Q: The target is the molecular chaperone DnaJ from Verrucomicrobiota: MRSEIFRERVAKDPHNTLFRYSLGQALFDEKAYADAQEHLELCVNSRDDWMMPRILLGKVLLETGDTAAAKPILEDALQLAVVQHHDDPAAELRSILEDLN

The starting nanobody, numbered sequentially, is: EVQLVESGGRLVRTGGSLRLSCAASGSSISTYDMGWFRQAPGKEREVVALIGKSGSTTWHADFVKGRFTISRDNAKNTVYLQMNSLKPEDTAVYYCAALEIGSRKKYWGQGTQVTVSS

Structure prediction before any mutation:
């Protein structure tokens, strides 16, 4: 499985947040949401300005039914998308957040 | 509401070791991701290490790779930072933080000063 490749890379380079994000993404794609959440939380907590793990953590929380926790994370991701000029992610996040209302 | 008190910061020589403790009260840390952050004079606060709720998943910043280890003991409501091979650039106030997902709220201690002399 793709997640096992990135799990090995994270184990070898545990400081590398790109490998940890890739692990979180692979786990999300494999529907291993609780495991994905754990790694994505560390990515989010490692940097205040990193949009992508916030988007994916928000999606994980929606998939596990924790809309109350997902909404503020997705709102933070949208603010980053706007400030960092990521137009396509901003449009997607606006749509997701509108559907939560 | 969780309250955090750091201890163990002191003056040490280059190459020395130090263990920081973070005692929590008011709430159990078992529901929080926990972290150590530091702030050197004239610099922004930066994350040093993170540990997940279970204690099995950790992350350490590249600048401390192999030298520092975060751990937690939920039964003692305490988080630790083992610091080895200390360098003068590790001189900073070290802060413990409890990290609440969803709100992204951080609960901070007041910090403990670590000074590494040449």
């Amino acid at each position: 499985m793709r997640s096992e490749i990135f799990r090995e890379r994270v184990a070898k380079d545990p400081h590398n947040t790109l490998f940890r994000y890739s692990l979180g993404q692979a786990l999300f794609d494999e529907k291993a949401y609780a495991d994905a959440q754990e790694h994505l939380e560390l990515c989010v907590n490692s940097r205040d300005d990193w949009m992508m793990p916030r988007i994916l953590l928000g999606k994980v929380l929606l998939e596990t039914g924790d809309t109350a926790a997902a909404k503020p994370i997705l709102e933070d991701a949208l603010q980053l998308a706007v400030v960092q000029h990521h137009d396509d992610p901003a449009a997607e996040l606006r749509s997701i957040l509108e559907d939560l209302n | 509401e969780v309250q955090l008190v750091e201890s163990g910061g002191r003056l040490v020589r280059t190459g020395g070791s130090l263990r920081l403790s973070c005692a929590a009260s008011g709430s159990s840390i078992s529901t929080y991701d926990m972290g150590w952050f530091r702030q050197a004079p004239g610099k922004e606060r930066e994350v040093v290490a993170l540990i997940g709720k279970s204690g099995s998943t950790t992350w350490h910043a590249d600048f401390v790779k192999g030298r520092f280890t975060i751990s937690r003991d939920n039964a003692k409501n305490t988080v630790y930072l083992q610091m080895n091979s200390l360098k003068p650039e590790d001189t900073a106030v070290y802060y413990c933080a409890a990290l609440e997902i969803g709100s992204r709220k951080k609960y901070w201690g007041q910090g403990t000063q670590v000074t590494v002399s040449s």

A: All structures and outcomes here are predictions rather than measurements, and real binding may differ.

Q: If the binder carried T57Y, T58F and R104K, would it bind more strongly?

A: No, predicted binding weakens. In CDR2, Tyr57 hydrogen-bonds to target Asp35 instead of Glu38 and trades packing on Leu42 for His39, while Phe58 reaches target Pro14. In CDR3, Lys104 keeps the salt bridge to target Asp76 but loses the packing. The starting design remains the template for further substitutions.

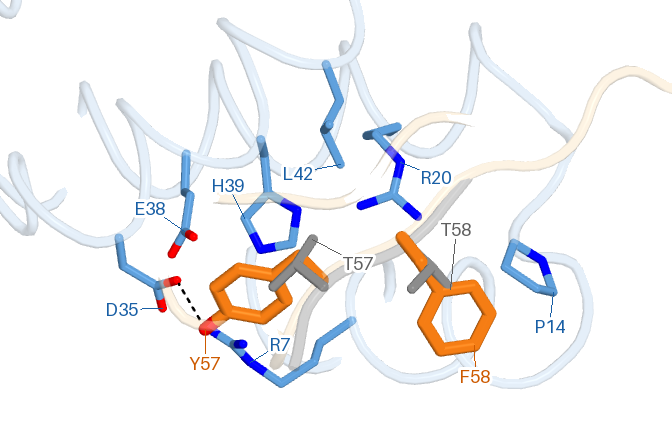
T57Y and T58F near target Pro14, Asp35 and Glu38, with old side chains gray, new ones orange and target residues blue. Throughout, dashed lines are the polar contacts of just the one model drawn; a bond that most other predictions lack is treated as absent in the text.

Q: Does the D33L, I51L, R104W mutant hold on as well as the template?

A: No, it is expected to hold less well. Leu33 in CDR1 packs against target Glu41 and Leu42, while binder Leu51 makes no lasting contact. Trp104 finds nonpolar contacts, but salt bridges to target Asp76 and Asp48 disappear, which may outweigh that gain.

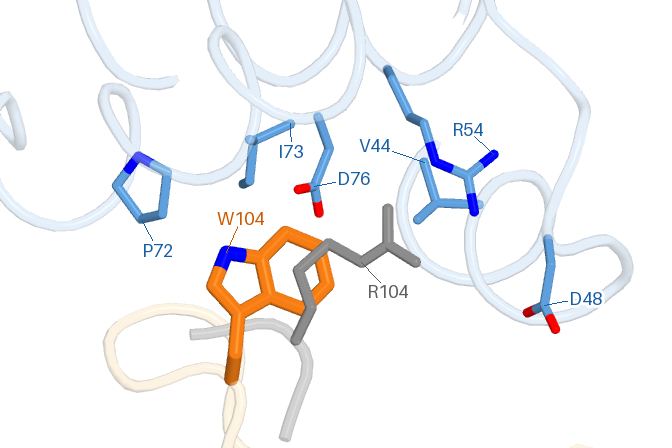
R104W near target Val44, Pro72, Ile73 and Asp76.

Q: Is complex formation favoured or disfavoured by D33N, S54A and T57I?

A: Favoured in the prediction, so this becomes the template. Asn33 replaces a negative charge beside target Glu41 with hydrogen bonds to Glu41 and Asn45. Binder positions 54 and 57 give up hydrogen bonds to target Glu38, but Ile57 lies against target Glu38, His39 and Leu42. Reduced repulsion and nonpolar packing may both help.

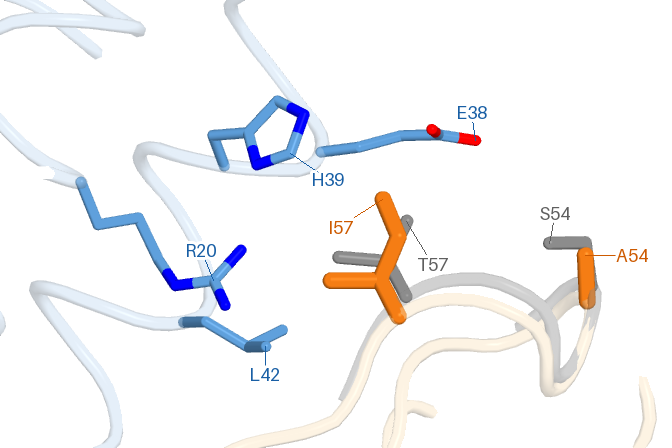
T57I and S54A near target Glu38, His39 and Leu42.

Q: Would K53R, S56D and G102D strengthen binding?

A: Yes, predicted binding strengthens, and all three join the template. In CDR2, Arg53 forms salt bridges with target Glu38 and Glu41, where lysine paired only with Glu41. In CDR3, Asp102 rests against target Pro72. These gains may offset placing binder Asp56 near target Glu38 and losing the salt bridge to target Asp48.

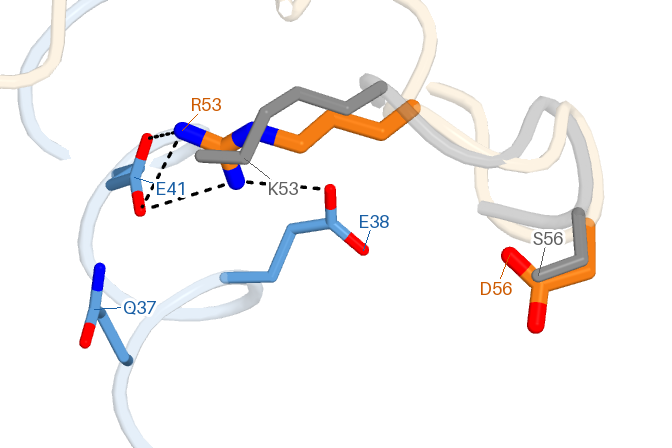
K53R and S56D near target Gln37, Glu38 and Glu41.

Q: With N33Y, I57H and R104D, does the binder still hold on as well?

A: No, its predicted hold is far weaker, with no reliable placement. In the template, Asn33 bonds to target Glu41, Ile57 covers target Leu42, and Arg104 pairs with target Glu75 and Asp76. Those two acids would plausibly repel an aspartate.

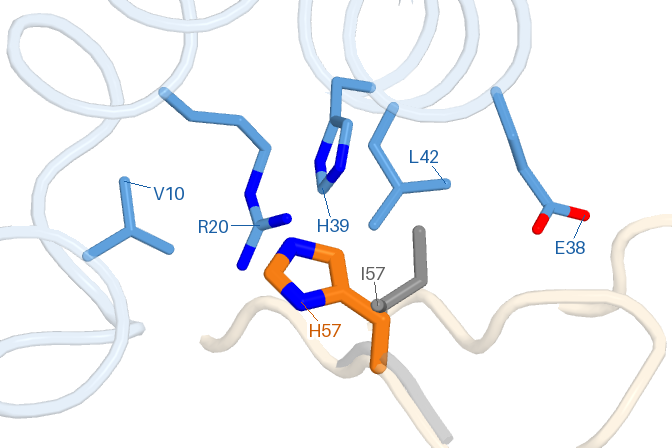
I57H overlaid on the template's pose, near target Glu38, His39 and Leu42.

Q: Does K106R favour or disfavour the complex?

A: It favours the modelled complex and enters the template. In CDR3, Lys106 only grazes target Asn45, whereas arginine hydrogen-bonds to it, probably helped by its longer reach and additional donor groups.

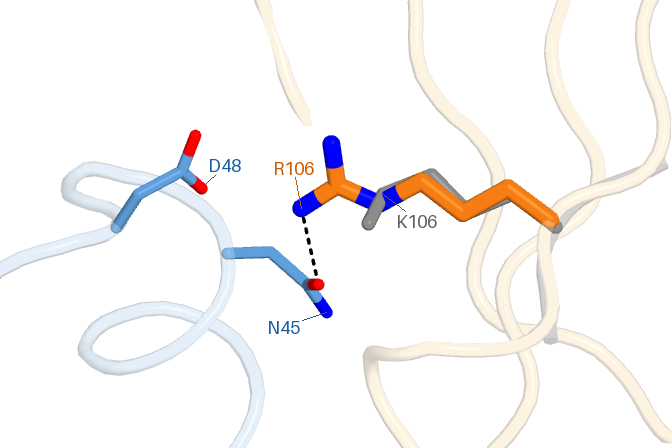
K106R near target Asn45 and Asp48.

Q: If the binder carried G52L, L99F and I101S, would binding get stronger?

A: No, it is predicted to weaken greatly. Leu52 adds packing against target Glu38 and Leu42, and Phe99 stays on target Asn45. However, small, polar Ser101 loses isoleucine's packing against target Leu61 and Ile73. Binder Ile57 and Thr58 also lose contacts, perhaps displaced by the bulk at 52.

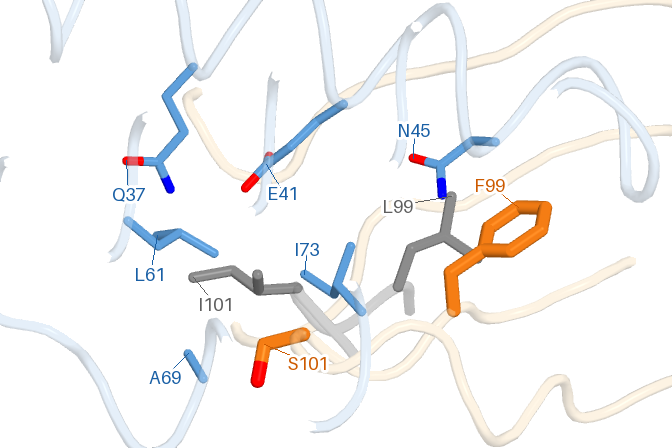
I101S and L99F near target Asn45, Leu61 and Ile73.

Q: Does the R106N mutant hold on as well as before?

A: No, it is expected to hold far less well, and no dependable arrangement emerges. Asparagine can form hydrogen bonds, but it is uncharged and may be too short to reach target Asn45 as arginine does.

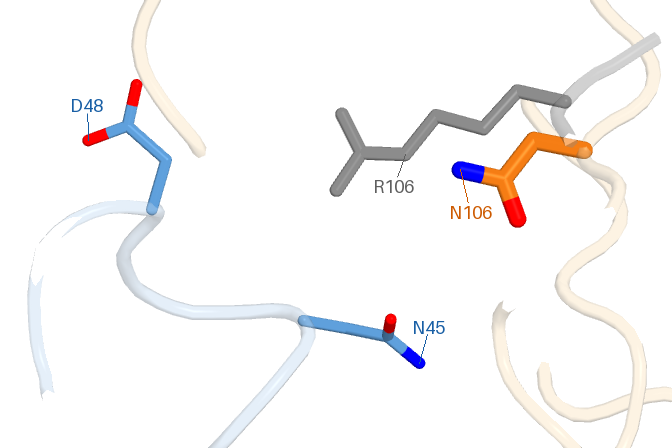
R106N near target Asn45 and Asp48.

Q: Is complex formation favoured or disfavoured by I57T, L99K and D102G?

A: Strongly disfavoured, as modelled. Thr57 gains a hydrogen bond to target Glu38 but leaves His39. In CDR3, Lys99 and Gly102 only brush target Asn45 and Pro72, where their predecessors packed. Binder Arg53 also loses its salt bridge to target Glu38, so several losses may add up.

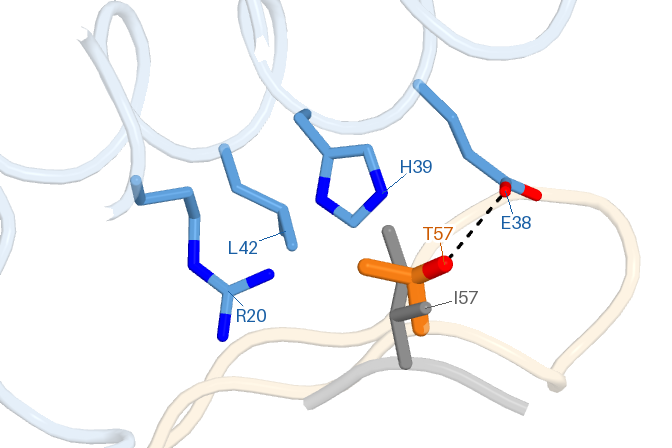
I57T near target Arg20, Glu38, His39 and Leu42.

Q: Would G52V, T58V and R104Y make binding stronger?

A: No, predicted binding is much weaker, and the binder's position is uncertain. Tyrosine cannot reproduce arginine's salt bridges to target Glu75 and Asp76, and Val52 might crowd target Glu38 and Leu42. Binder Thr58 bonds through its backbone, so that substitution's role is unclear.

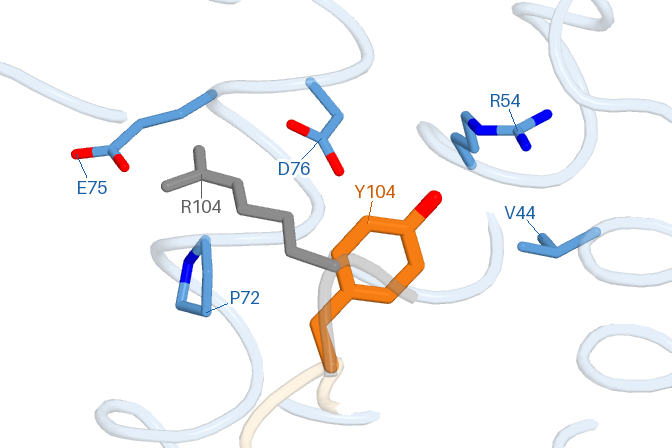
R104Y overlaid on the template's pose, near target Pro72, Glu75 and Asp76.

Q: Does the G52S, I101R, S103T mutant keep its hold?

A: No, its computed hold is weaker. Arg101 keeps target Leu61 and gains a salt bridge to Asp66, but leaves Ile73. Thr103 preserves the hydrogen bond to target Asp76, and binder Ser52 makes little contact. Binder Ile57 slips off target Leu42, suggesting that the new charge pair cannot repay the lost packing.

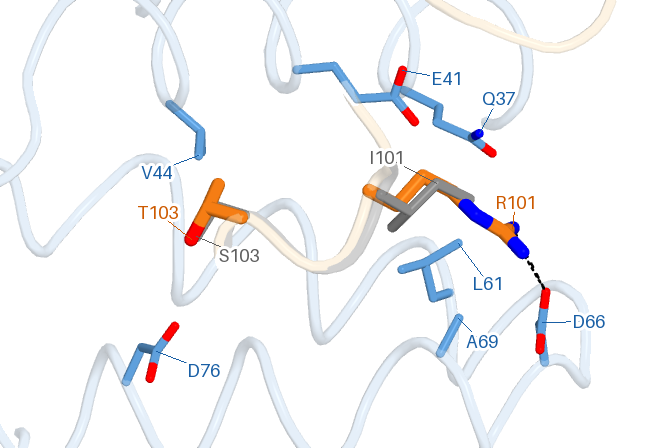
I101R and S103T near target Leu61, Asp66 and Asp76.

Q: Is the complex favoured or disfavoured by I57T alone?

A: Heavily disfavoured in the prediction. Isoleucine spans target Glu38, His39 and Leu42, while threonine here retains only Leu42. This isolates binder position 57 and suggests that the larger, nonpolar side chain fits this helix surface better.

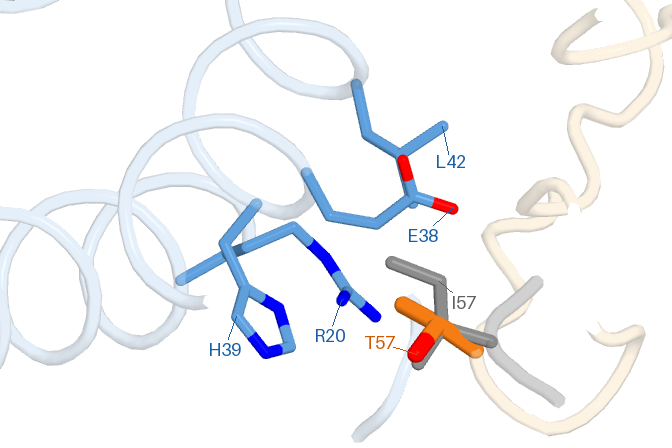
I57T beside target Glu38, His39 and Leu42.

Q: If the binder carried I57S, R104M and R106H, would it bind more tightly?

A: No, it is expected to bind far more weakly, with no trustworthy geometry. Serine offers less packing surface than isoleucine, methionine lacks the charge to pair with target Glu75 and Asp76, and histidine may fall short of target Asn45.

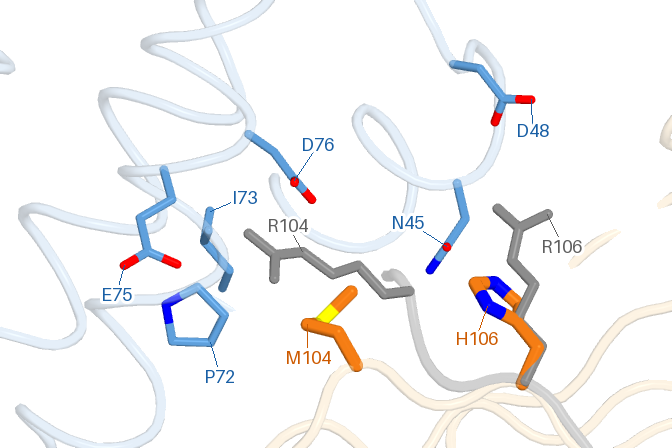
R104M and R106H overlaid on the template's pose, near target Asn45, Glu75 and Asp76.

Q: Does the I57L, T58S, W59P mutant hold on as well as the template?

A: No, its modelled hold is far poorer. In CDR2, Pro59 loses tryptophan's hydrogen bond to the target His15 backbone and its packing against His15, Thr17 and Ser46. Binder Leu57 and Ser58 make only glancing contacts, so this whole stretch appears to loosen.

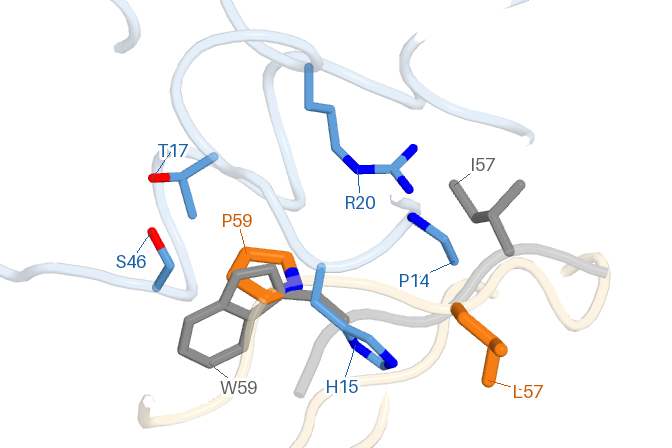
W59P and I57L near target His15, Thr17 and Arg20, with the template overlaid on the mutant's pose.

Q: Do S103P, R104K and R106P favour or disfavour complex formation?

A: They strongly disfavour it in the prediction, leaving the binding arrangement unresolved. The prolines remove side chains that hydrogen-bond to target Asp76 and Asn45, and may distort CDR3. Binder Lys104 keeps the positive charge, but its separate effect is unknown.

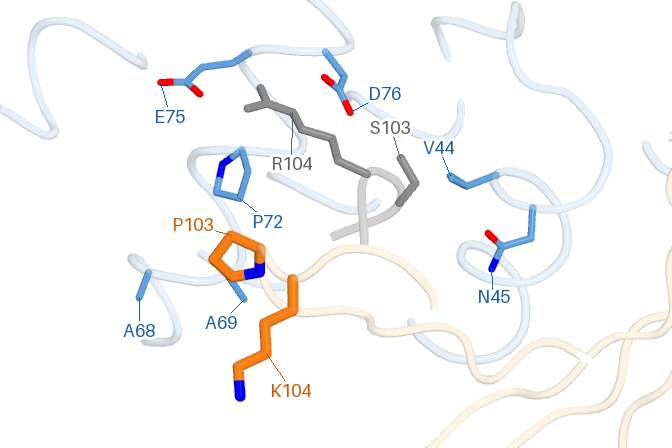
R104K and S103P overlaid on the template's pose, near target Pro72, Glu75 and Asp76.

Q: Would binding strengthen with N33Y, W59Q and R106T?

A: No, predicted binding drops sharply, without a convincing placement. The replaced residues hydrogen-bond to target Glu41, His15 and Asn45, respectively, and glutamine lacks tryptophan's broad packing face. Any of these changes could contribute.

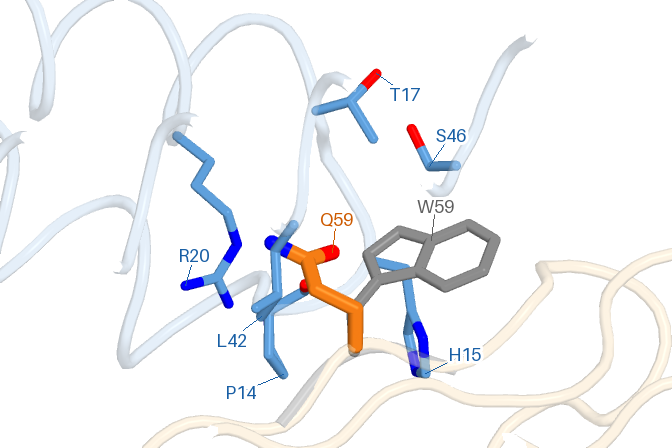
W59Q overlaid on the template's pose, near target His15, Thr17 and Ser46.

Q: With L50Y, T58F and R104I, does the binder hold on as well?

A: No, it is expected to hold much less well, and its contacts are uncertain. Tyrosine may be too bulky where Leu50 of CDR2 meets target Leu42, Asn45 and Ser46, while Ile104 cannot form salt bridges with target Glu75 and Asp76.

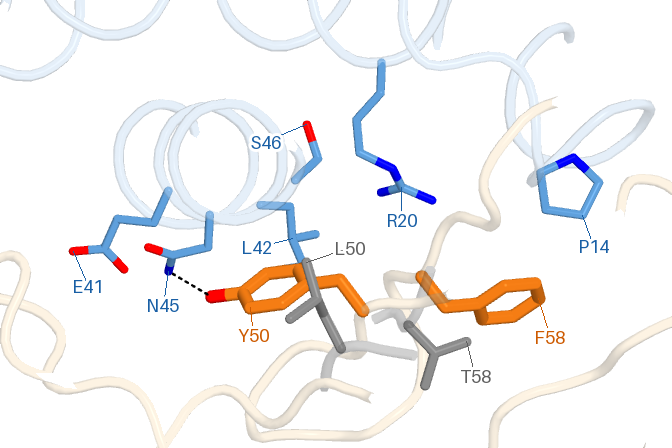
L50Y and T58F near target Arg20, Leu42, Asn45 and Ser46.

Q: Is complex formation favoured or disfavoured by L50D, T58D and R106S?

A: Greatly disfavoured, as computed, with no reliable structure to explain why. Plausibly, binder Asp50 puts a charge where leucine packed, Ser106 cannot reach target Asn45, and binder Asp58 adds negative charge facing a largely acidic site.

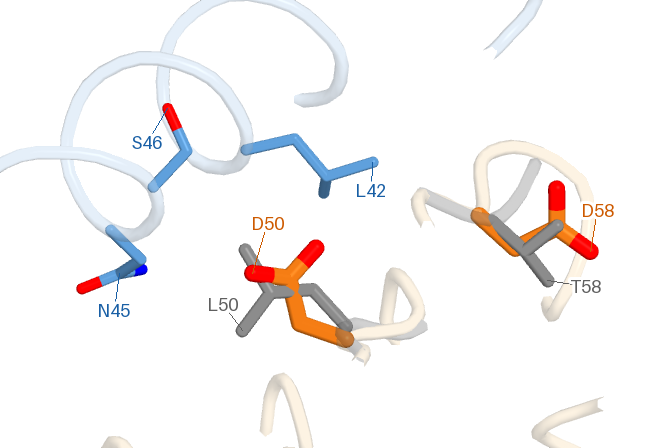
L50D and T58D overlaid on the template's pose, near target Leu42, Asn45 and Ser46.

Q: Which design comes out best overall?

A: The template carrying D33N, K53R, S54A, S56D, T57I, G102D and K106R, which has a confidently modelled interface and is predicted to bind far better than the start: EVQLVESGGRLVRTGGSLRLSCAASGSSISTYNMGWFRQAPGKEREVVALIGRAGDITWHADFVKGRFTISRDNAKNTVYLQMNSLKPEDTAVYYCAALEIDSRKRYWGQGTQVTVSS

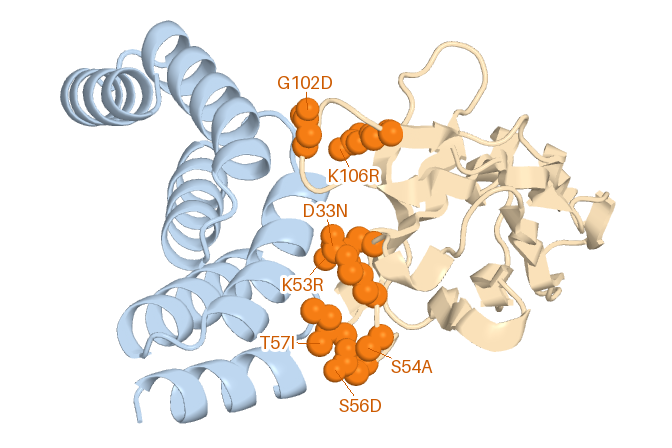
The final complex, with the target pale blue, the binder pale orange and changed side chains as orange spheres.

Q: What does this target want from a binder?

A: The predictions favour nonpolar packing combined with positive charges facing the target's acids. Binder Leu50 and Ile57 cover the target helix around Leu42, with binder Leu99 on target Asn45. Binder Trp59 lies against target His15, Thr17 and Ser46, and binder Ile101 against target Leu61 and Ile73.

Among the binder's polar residues, Arg53 pairs with target Glu38 and Glu41, and Arg104 with target Glu75 and Asp76. Binder Asn33, Ser103 and Arg106 hydrogen-bond to target Glu41, Asp76 and Asn45, respectively.

The clearest preferences are isoleucine over threonine at 57 and arginine over lysine or asparagine at 106; the rest are inferred from combined substitutions. The predictions argue against making the packing residues small or polar, replacing Arg104, adding bulk at 52, or putting proline in the contacting loops.